Engineer: What is the target, and where does the binder sit on it?

Analyst: It is aminoglycoside 2'-N-acetyltransferase from Mycolicibacterium smegmatis. The site is a strand near its N-terminus and a neighbouring helix, where a 64-residue minibinder is modelled. All structures and effects on binding here come from computational prediction, not laboratory measurement.

Engineer: The target sequence is: MLTQHVSEARTRGAIHTARLIHTSDLDQETRDGARRMVIEAFRDPSGDSDFTDDFTDDDWDHALGGMHALISHHGALIAHGAVVQRRLMYRGPDGRGHALRCGYVEAVAVREDRRGDGLGTAVLDALEQVIRGAYQIGALSASDIARPMYIARGWLSWEGPTSVLTPTEGIVRTPEDDRSLFVLPVDLPDGLELDTAREITCDWRSGDPW

The starting binder is: GEKIIVVFYVTLIDSNGKPVYLTVTLEVEDEDDVPATIYVTYEDGGEEVTVEVPVEDLEKRVLR

Modelled complex:
């Protein structure tokens, strides 16, 4: 084991290291540990009434199949986030429809005893790397408490109607998700500029659509 | 003063020959405060490993 010098990095501010790992490369112990930490983080998010929903089995399922950002400290997981592929449908003012390849962010959580130390930011730094490298657009549905963080990072608040493409009823409005969506355009098709006042539609999944 | 975020993208090879993709986030008051090396800690074979990495060759982004 190589002895490492504890450098002056500790005297210059917080340093956080996030590991990016695909769901298929997580061993069962790590995957179960991440799930437990996320569930616990959502159960009592600092007394915030905006977290009225328990983190469900569907919510965890939404975080699988893509890339996870994990931050550990002394062998214990202290922060998690995931990005998975979705399609966002958008029709511009010229009438052309687009099915954008989206990196959708899910399950961003910081262990309760470690909040306020930049770990959520560090998770997003890692996930945004994946978005820039693999997707045309990032997207997420943010709690009210998290909105300032995404604004500060340059994510765009979506102001227009949100919808979901259902298996049987076509496009259906999701008014409960209006004003919760943020997007990060990173590699849009040539000439496309998003108008955040227009309707945006996600693909179907079990549980909450956004 | 306003703080800035410097993000380094590090790829290492673990003892099994697998790539380890790491994103290192550093918050500093000034770009001059970025150290010449960073310590990166990750899991390899179930054990925590720390290595010292020079920053001059790393891909980076600076955020405000």
């Amino acid at each position: 084991m190589l002895t490492q010098h504890v450098s002056e990095a500790r005297t210059r501010g917080a340093i956080h290291t996030a590991r990016l790992i695909h769901t298929s490369d997580l061993d069962q112990e790590t995957r179960d540990g991440a799930r437990r930490m996320v569930i616990e983080a959502f159960r009592d998010p600092s007394g915030d009434s905006d977290f009225t929903d328990d983190f469900t089995d569907d919510d965890w399922d939404h975080a699988l199949g893509g890339m996870h950002a994990l931050i550990s400290h002394h062998g214990a997981l202290i922060a998690h986030g995931a990005v998975v592929q979705r399609r966002l449908m958008y029709r511009g003012p010229d009438g052309r429809g687009h099915a954008l390849r989206c990196g959708y962010v899910e399950a961003v959580a910081v262990r309760e005893d470690r909040r306020g130390d930049g770990l959520g930011t560090a998770v997003l730094d890692a996930l945004e790397q994946v978005i820039r490298g693999a997707y045309q657009i990032g997207a997420l549905s943010a709690s009210d408490i998290a909105r300032p963080m995404y604004i500060a990072r340059g994510w765009l608040s979506w102001e227009g109607p949100t919808s979901v493409l259902t298996p049987t009823e076509g496009i259906v409005r999701t008014p409960e998700d209006d004003r919760s969506l943020f997007v990060l355009p990173v590699d849009l098709p040539d000439g496309l500029e998003l108008d955040t006042a227009r309707e945006i539609t996600c693909d179907w999944r079990s549980g909450d659509p956004w | 003063g306003e703080k800035i975020i410097v993000v380094f993208y590090v790829t290492l090879i673990d003892s099994n020959g697998k790539p380890v993709y790491l994103t290192v986030t550093l918050e500093v008051e000034d770009e001059d405060d970025v150290p010449a090396t960073i310590y990166v800690t990750y899991e390899d074979g179930g054990e925590e490993v720390t290595v010292e990495v020079p920053v001059e060759d790393l891909e980076k982004r600076v955020l405000r």

How do they fit together?

Analyst: The binder's second strand pairs with the target strand, with backbone hydrogen bonds from binder Tyr21, Thr23, Thr25 and Glu27 to target Leu20, Ala18, His16 and Ala14, respectively. Binder side chains also reach the target helix between Ala122 and Arg132. Each candidate is compared with the template, meaning the best design so far.

Engineer: What do p.Val20Leu and p.Tyr21Val do in the binder's second strand?

Analyst: Together they are predicted to be neutral, so the template stays. Binder Leu20 rests against target Arg19 as valine does, while Val21 keeps the backbone bond to target Leu20 and adds packing there. Elsewhere, binder Tyr39 gains contacts near the target's N-terminus, but Thr23 loses its hydrogen bond to target Gln129. Gains and losses may cancel.

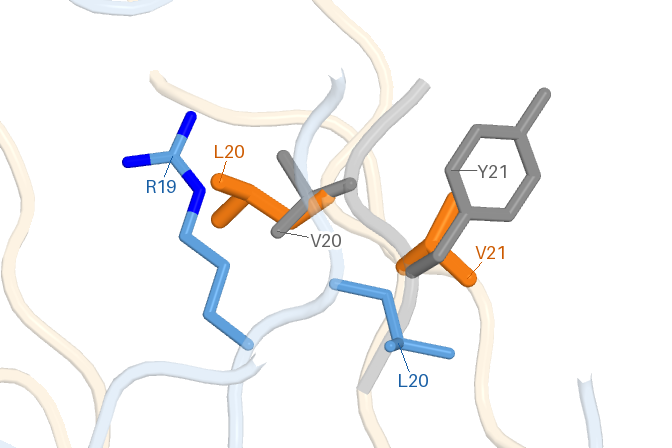
Binder changes p.Val20Leu and p.Tyr21Val beside target Arg19 and Leu20, with old side chains gray, new ones orange and target residues blue. These views use one predicted model apiece and draw its polar contacts as dashes; the description keeps to bonds found in a majority of the models.

Engineer: And p.Leu22Tyr, further along that strand?

Analyst: It scores below the template and is dropped. Binder Leu22 lies against target Thr17 and Arg19, whereas the tyrosine candidate cannot be placed reliably. A long, rigid ring may fit poorly between those residues.

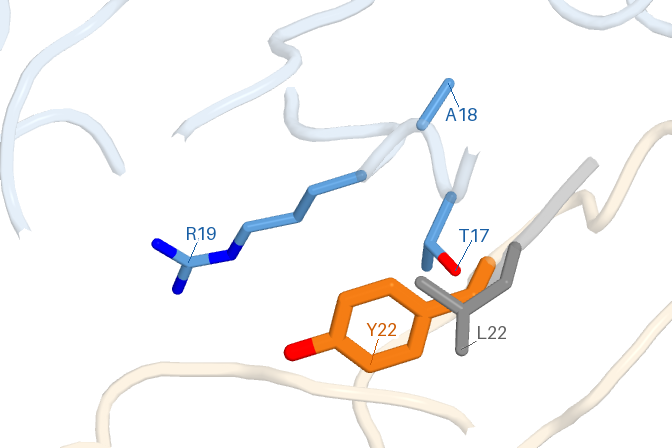
Binder change p.Leu22Tyr with target Thr17, Ala18 and Arg19.

Engineer: How about p.Lys18Asn with p.Tyr42Phe?

Analyst: That candidate comes out level and is not kept. These binder positions, in the second and third strands, have no consistent contact with the target before or after, which probably explains why removing a charge and a hydroxyl matters little.

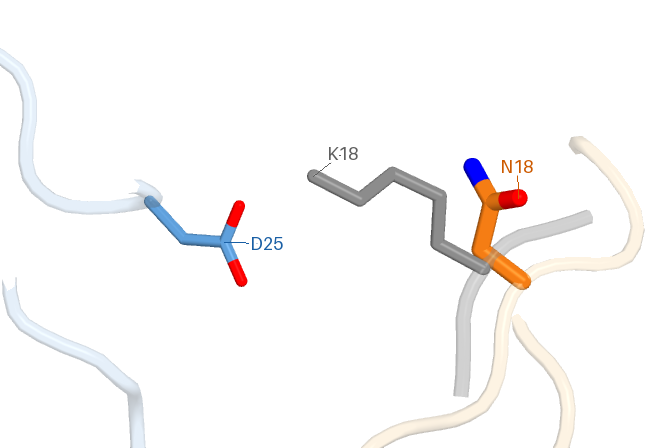
Binder change p.Lys18Asn with target Asp25.

Engineer: What happens with p.Arg61Phe in the fifth strand?

Analyst: It is predicted to destabilize the complex, so arginine stays. Binder Arg61 lies against target Arg132 despite their shared positive charge, and with phenylalanine the binder's placement becomes uncertain. Arginines can stack while remaining hydrated, so this contact may be more useful than the charges suggest.

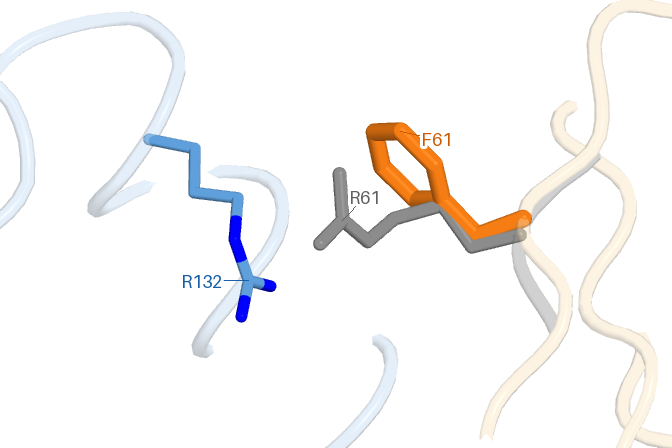
Binder change p.Arg61Phe with target Arg132.

Engineer: Back in the second strand, what about p.Thr23Ile and p.Thr25Ser?

Analyst: This candidate comes out ahead in the prediction and becomes the template. Binder Thr23 touches target Asp125 and Ala126 and hydrogen-bonds to Gln129. Ile23 gives up that bond and packs against target Leu20, Ala126 and Gln129, spanning strand and helix. Binder Ser25 loses threonine's packing against target Ala122 and Asp125 but keeps the hydrogen bond to Asp125. Backbone pairing survives at both positions. Better nonpolar packing is a plausible reason, though neither change is tested alone.

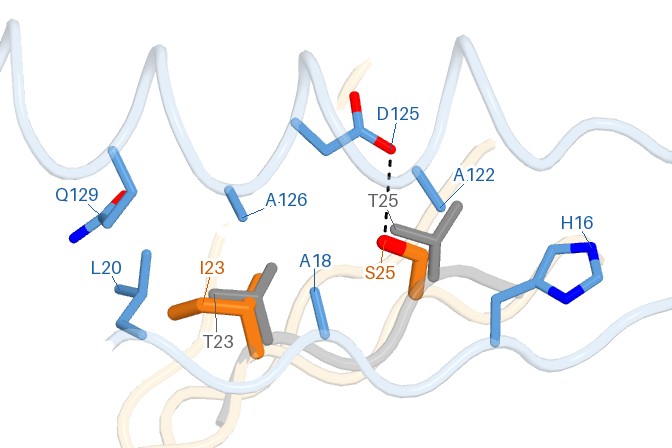
Binder changes p.Thr23Ile and p.Thr25Ser with target His16, Ala18, Leu20, Ala122, Asp125, Ala126 and Gln129.

Engineer: How do p.Lys3Pro and p.Glu27Asp fare?

Analyst: They score about the same as the template, and neither is carried forward. Binder Pro3, in a loop, gains contact with target Arg12. Asp27 keeps the backbone bond to target Ala14, adds one to Gly13 and touches Arg10. However, binder Leu26 loses its packing against target Ile15, as does binder Arg61 against target Arg132, which may offset the gains.

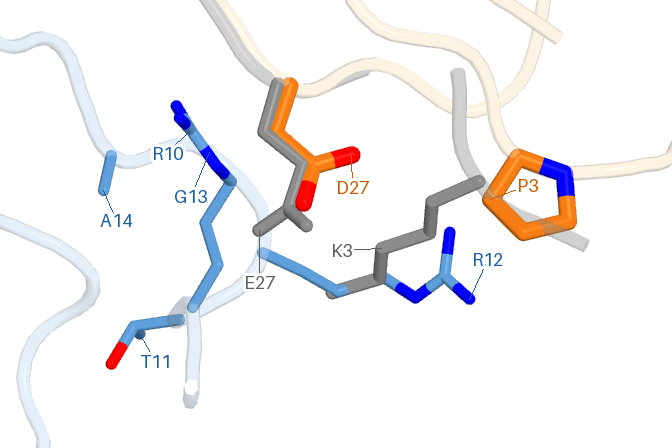
Binder changes p.Lys3Pro and p.Glu27Asp with the target stretch from Arg10 to Ala14.

Engineer: What does p.Ile23Tyr do?

Analyst: It is predicted to be strongly deleterious, so isoleucine remains. Binder Ile23 nestles among target Leu20, Ala126 and Gln129, and with tyrosine no dependable arrangement of the complex emerges. The space accepts threonine and isoleucine, both compact and beta-branched, so the ring is probably too large.

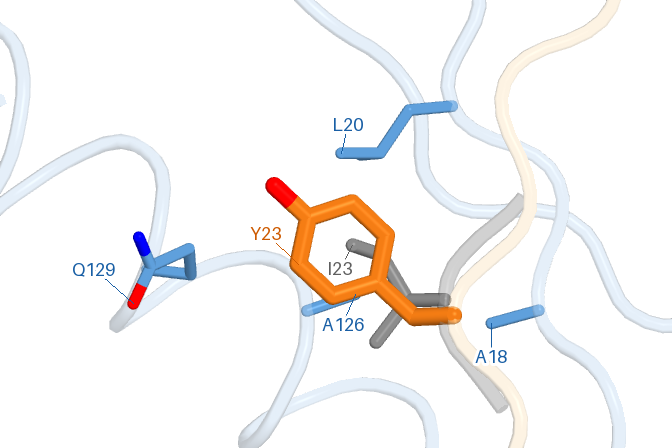
Binder change p.Ile23Tyr with target Ala18, Leu20, Ala126 and Gln129.

Engineer: And p.Tyr9Ile together with p.Leu26Gln?

Analyst: The pair is predicted to be neutral, leaving the template as it is. In the binder's first strand, Ile9 meets target Gln129 just as tyrosine does. Binder Gln26 keeps leucine's contact with target Ile15 and also reaches Thr11. Other contacts shift both ways: binder Ser25 gains packing against target Ala122, for example, while binder Val24 loses target Ile15 and binder Glu48 loses its hydrogen bond to the backbone of target His74.

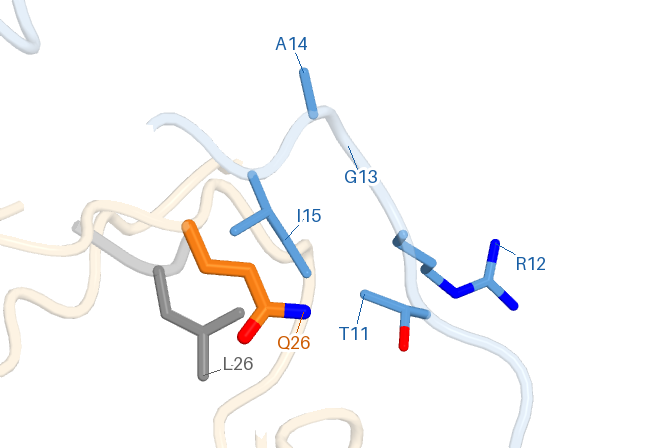
Binder change p.Leu26Gln with the target stretch from Thr11 to Ile15.

Engineer: What if p.Tyr9Ile comes with p.Glu29Asp and p.Asp30Ser?

Analyst: That candidate scores above the template and replaces it, with all three changes kept. Binder position 9 still touches target Gln129, and loop positions 29 and 30 make no lasting target contact in either form. The contacts do not explain the gain. The loop's shape or reduced negative charge might matter, but no single change can take the credit.

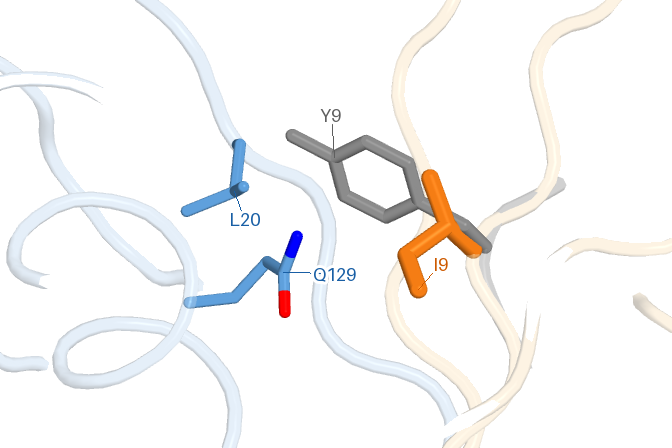
Binder change p.Tyr9Ile with target Leu20 and Gln129.

Engineer: What comes of combining p.Ile23Thr, p.Ser25Thr and p.Arg61Leu?

Analyst: The combination comes out far behind in the prediction and is discarded. In the template, binder Ile23 packs between the target's strand and helix, Ser25 bonds to target Asp125, and Arg61 touches target Arg132 and here also hydrogen-bonds to Gln129. The candidate has no trustworthy placement to compare. It undoes a favorable pair and removes the arginine, so both losses may contribute.

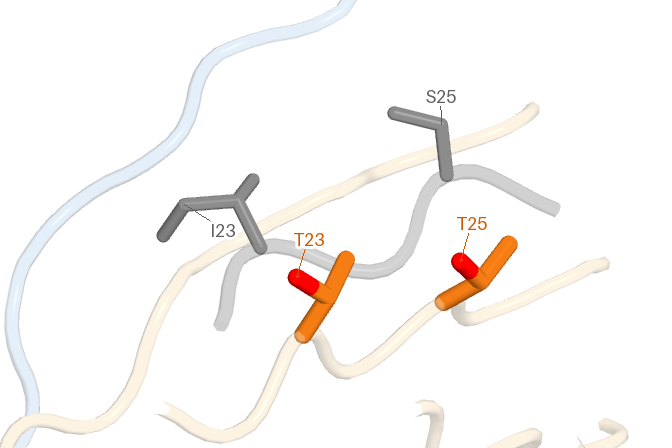
Binder changes p.Ile23Thr and p.Ser25Thr, with the old binder laid onto the new pose and no target residue near enough to draw.

Engineer: What about p.Tyr39Val in the third strand?

Analyst: It scores level with the template and is not adopted. Binder Tyr39 has no consistent target contact, and valine only grazes target Thr17. Binder Glu27 trades its backbone bond with target Ala14 for a hydrogen bond to the backbone of Gly13. The ring at position 39 appears dispensable.

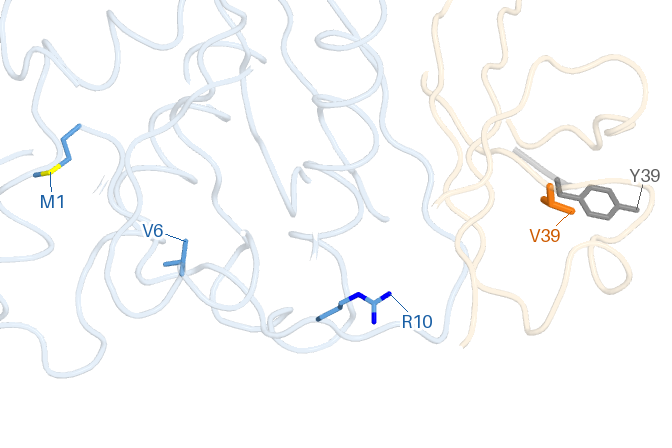
Binder change p.Tyr39Val with target Met1, Val6 and Arg10.

Engineer: And p.Leu26Gln with p.Tyr39Glu?

Analyst: These are predicted to be deleterious together, so the template stands. Binder Gln26 still meets target Ile15, and Glu39, like tyrosine, finds no steady partner. Binder Glu27 gains a salt bridge to target Arg12 but loses its backbone bond to Ala14, and binder Lys3 brings a like charge near that arginine. Binder Val24 loses target Ile15, as in the earlier candidate with Gln26. This end of the strand pairing may be loosening, though either change could be responsible.

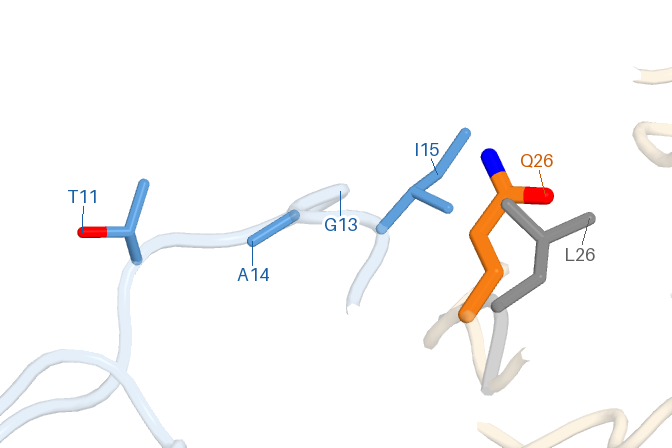
Binder change p.Leu26Gln with target Thr11, Gly13, Ala14 and Ile15.

Engineer: How does p.Tyr39Asp do on its own?

Analyst: It is predicted to be beneficial and enters the template. Where tyrosine has no steady contact, binder Asp39 just brushes target Ile15, too little to explain the result. Longer-range attraction to target arginines is conceivable, but charge alone is a doubtful explanation, since the candidate with glutamate here falls behind, albeit with a second change.

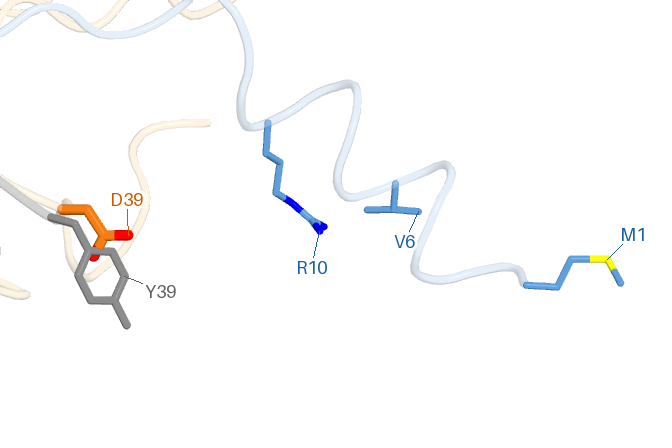
Binder change p.Tyr39Asp with target Met1, Val6 and Arg10.

Engineer: What about p.Glu27Asp with p.Val34Ile?

Analyst: The candidate scores below the template and is set aside. Binder Asp27 keeps the backbone bond to target Ala14 and adds packing there, while loop position 34 has no regular target contact with either side chain. Nothing in these contacts accounts for the decline, and the two changes cannot be separated.

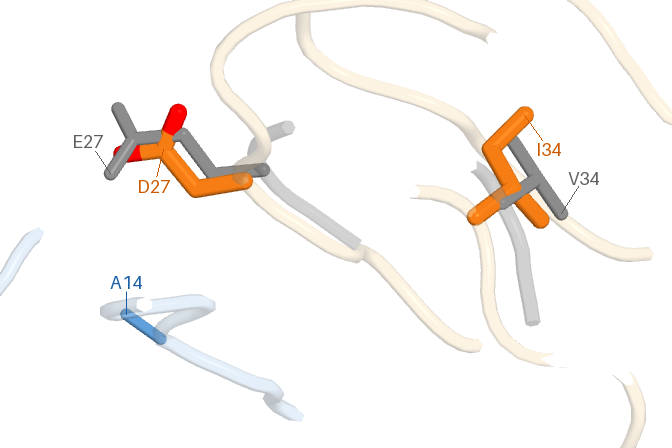
Binder changes p.Glu27Asp and p.Val34Ile with target Ala14.

Engineer: Which design is best overall?

Analyst: The one carrying p.Tyr9Ile, p.Thr23Ile, p.Thr25Ser, p.Glu29Asp, p.Asp30Ser and p.Tyr39Asp. It scores far above the starting binder, and its interface is predicted with confidence.

Its sequence is: GEKIIVVFIVTLIDSNGKPVYLIVSLEVDSEDDVPATIDVTYEDGGEEVTVEVPVEDLEKRVLR

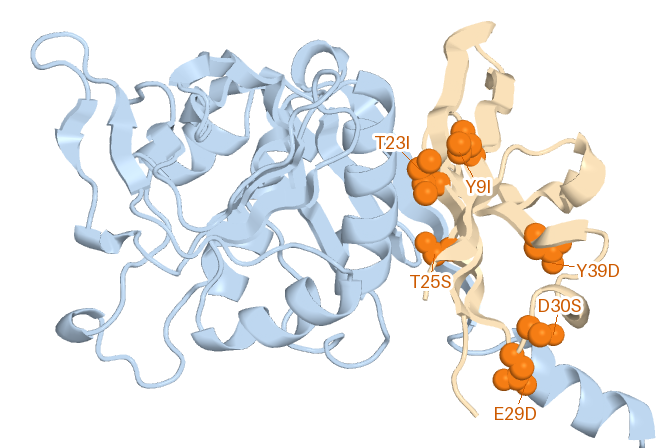
The whole final complex, with the target pale blue, the binder pale orange and side chains that differ from the start as orange spheres.

Engineer: So what does this target want from a binder?

Analyst: The predictions favor a strand, binder residues 21 to 27, whose backbone pairs with target Ala14 to Leu20. Facing the helix, they favor compact, nonpolar Ile23 against target Leu20, Ala126 and Gln129, together with a small hydroxyl residue, Ser25, bonded to target Asp125. Aliphatic binder residues Leu22, Val24, Leu26 and Ile38 cover target Ile15, Thr17 and Arg19.

Around that core, binder Val7 and Ile9 meet target Asp125 and Gln129, Glu48 bonds to the backbone of target His74, and Arg61 lies against target Arg132, although positions 7, 24, 38 and 48 are never varied. Aspartate is favored at binder position 39, as is Ile9 combined with Asp29 and Ser30, for reasons that remain unclear. The predictions argue against tyrosine at binder positions 22 and 23, and against swapping Arg61 for a hydrophobic residue merely because it sits near another positive charge.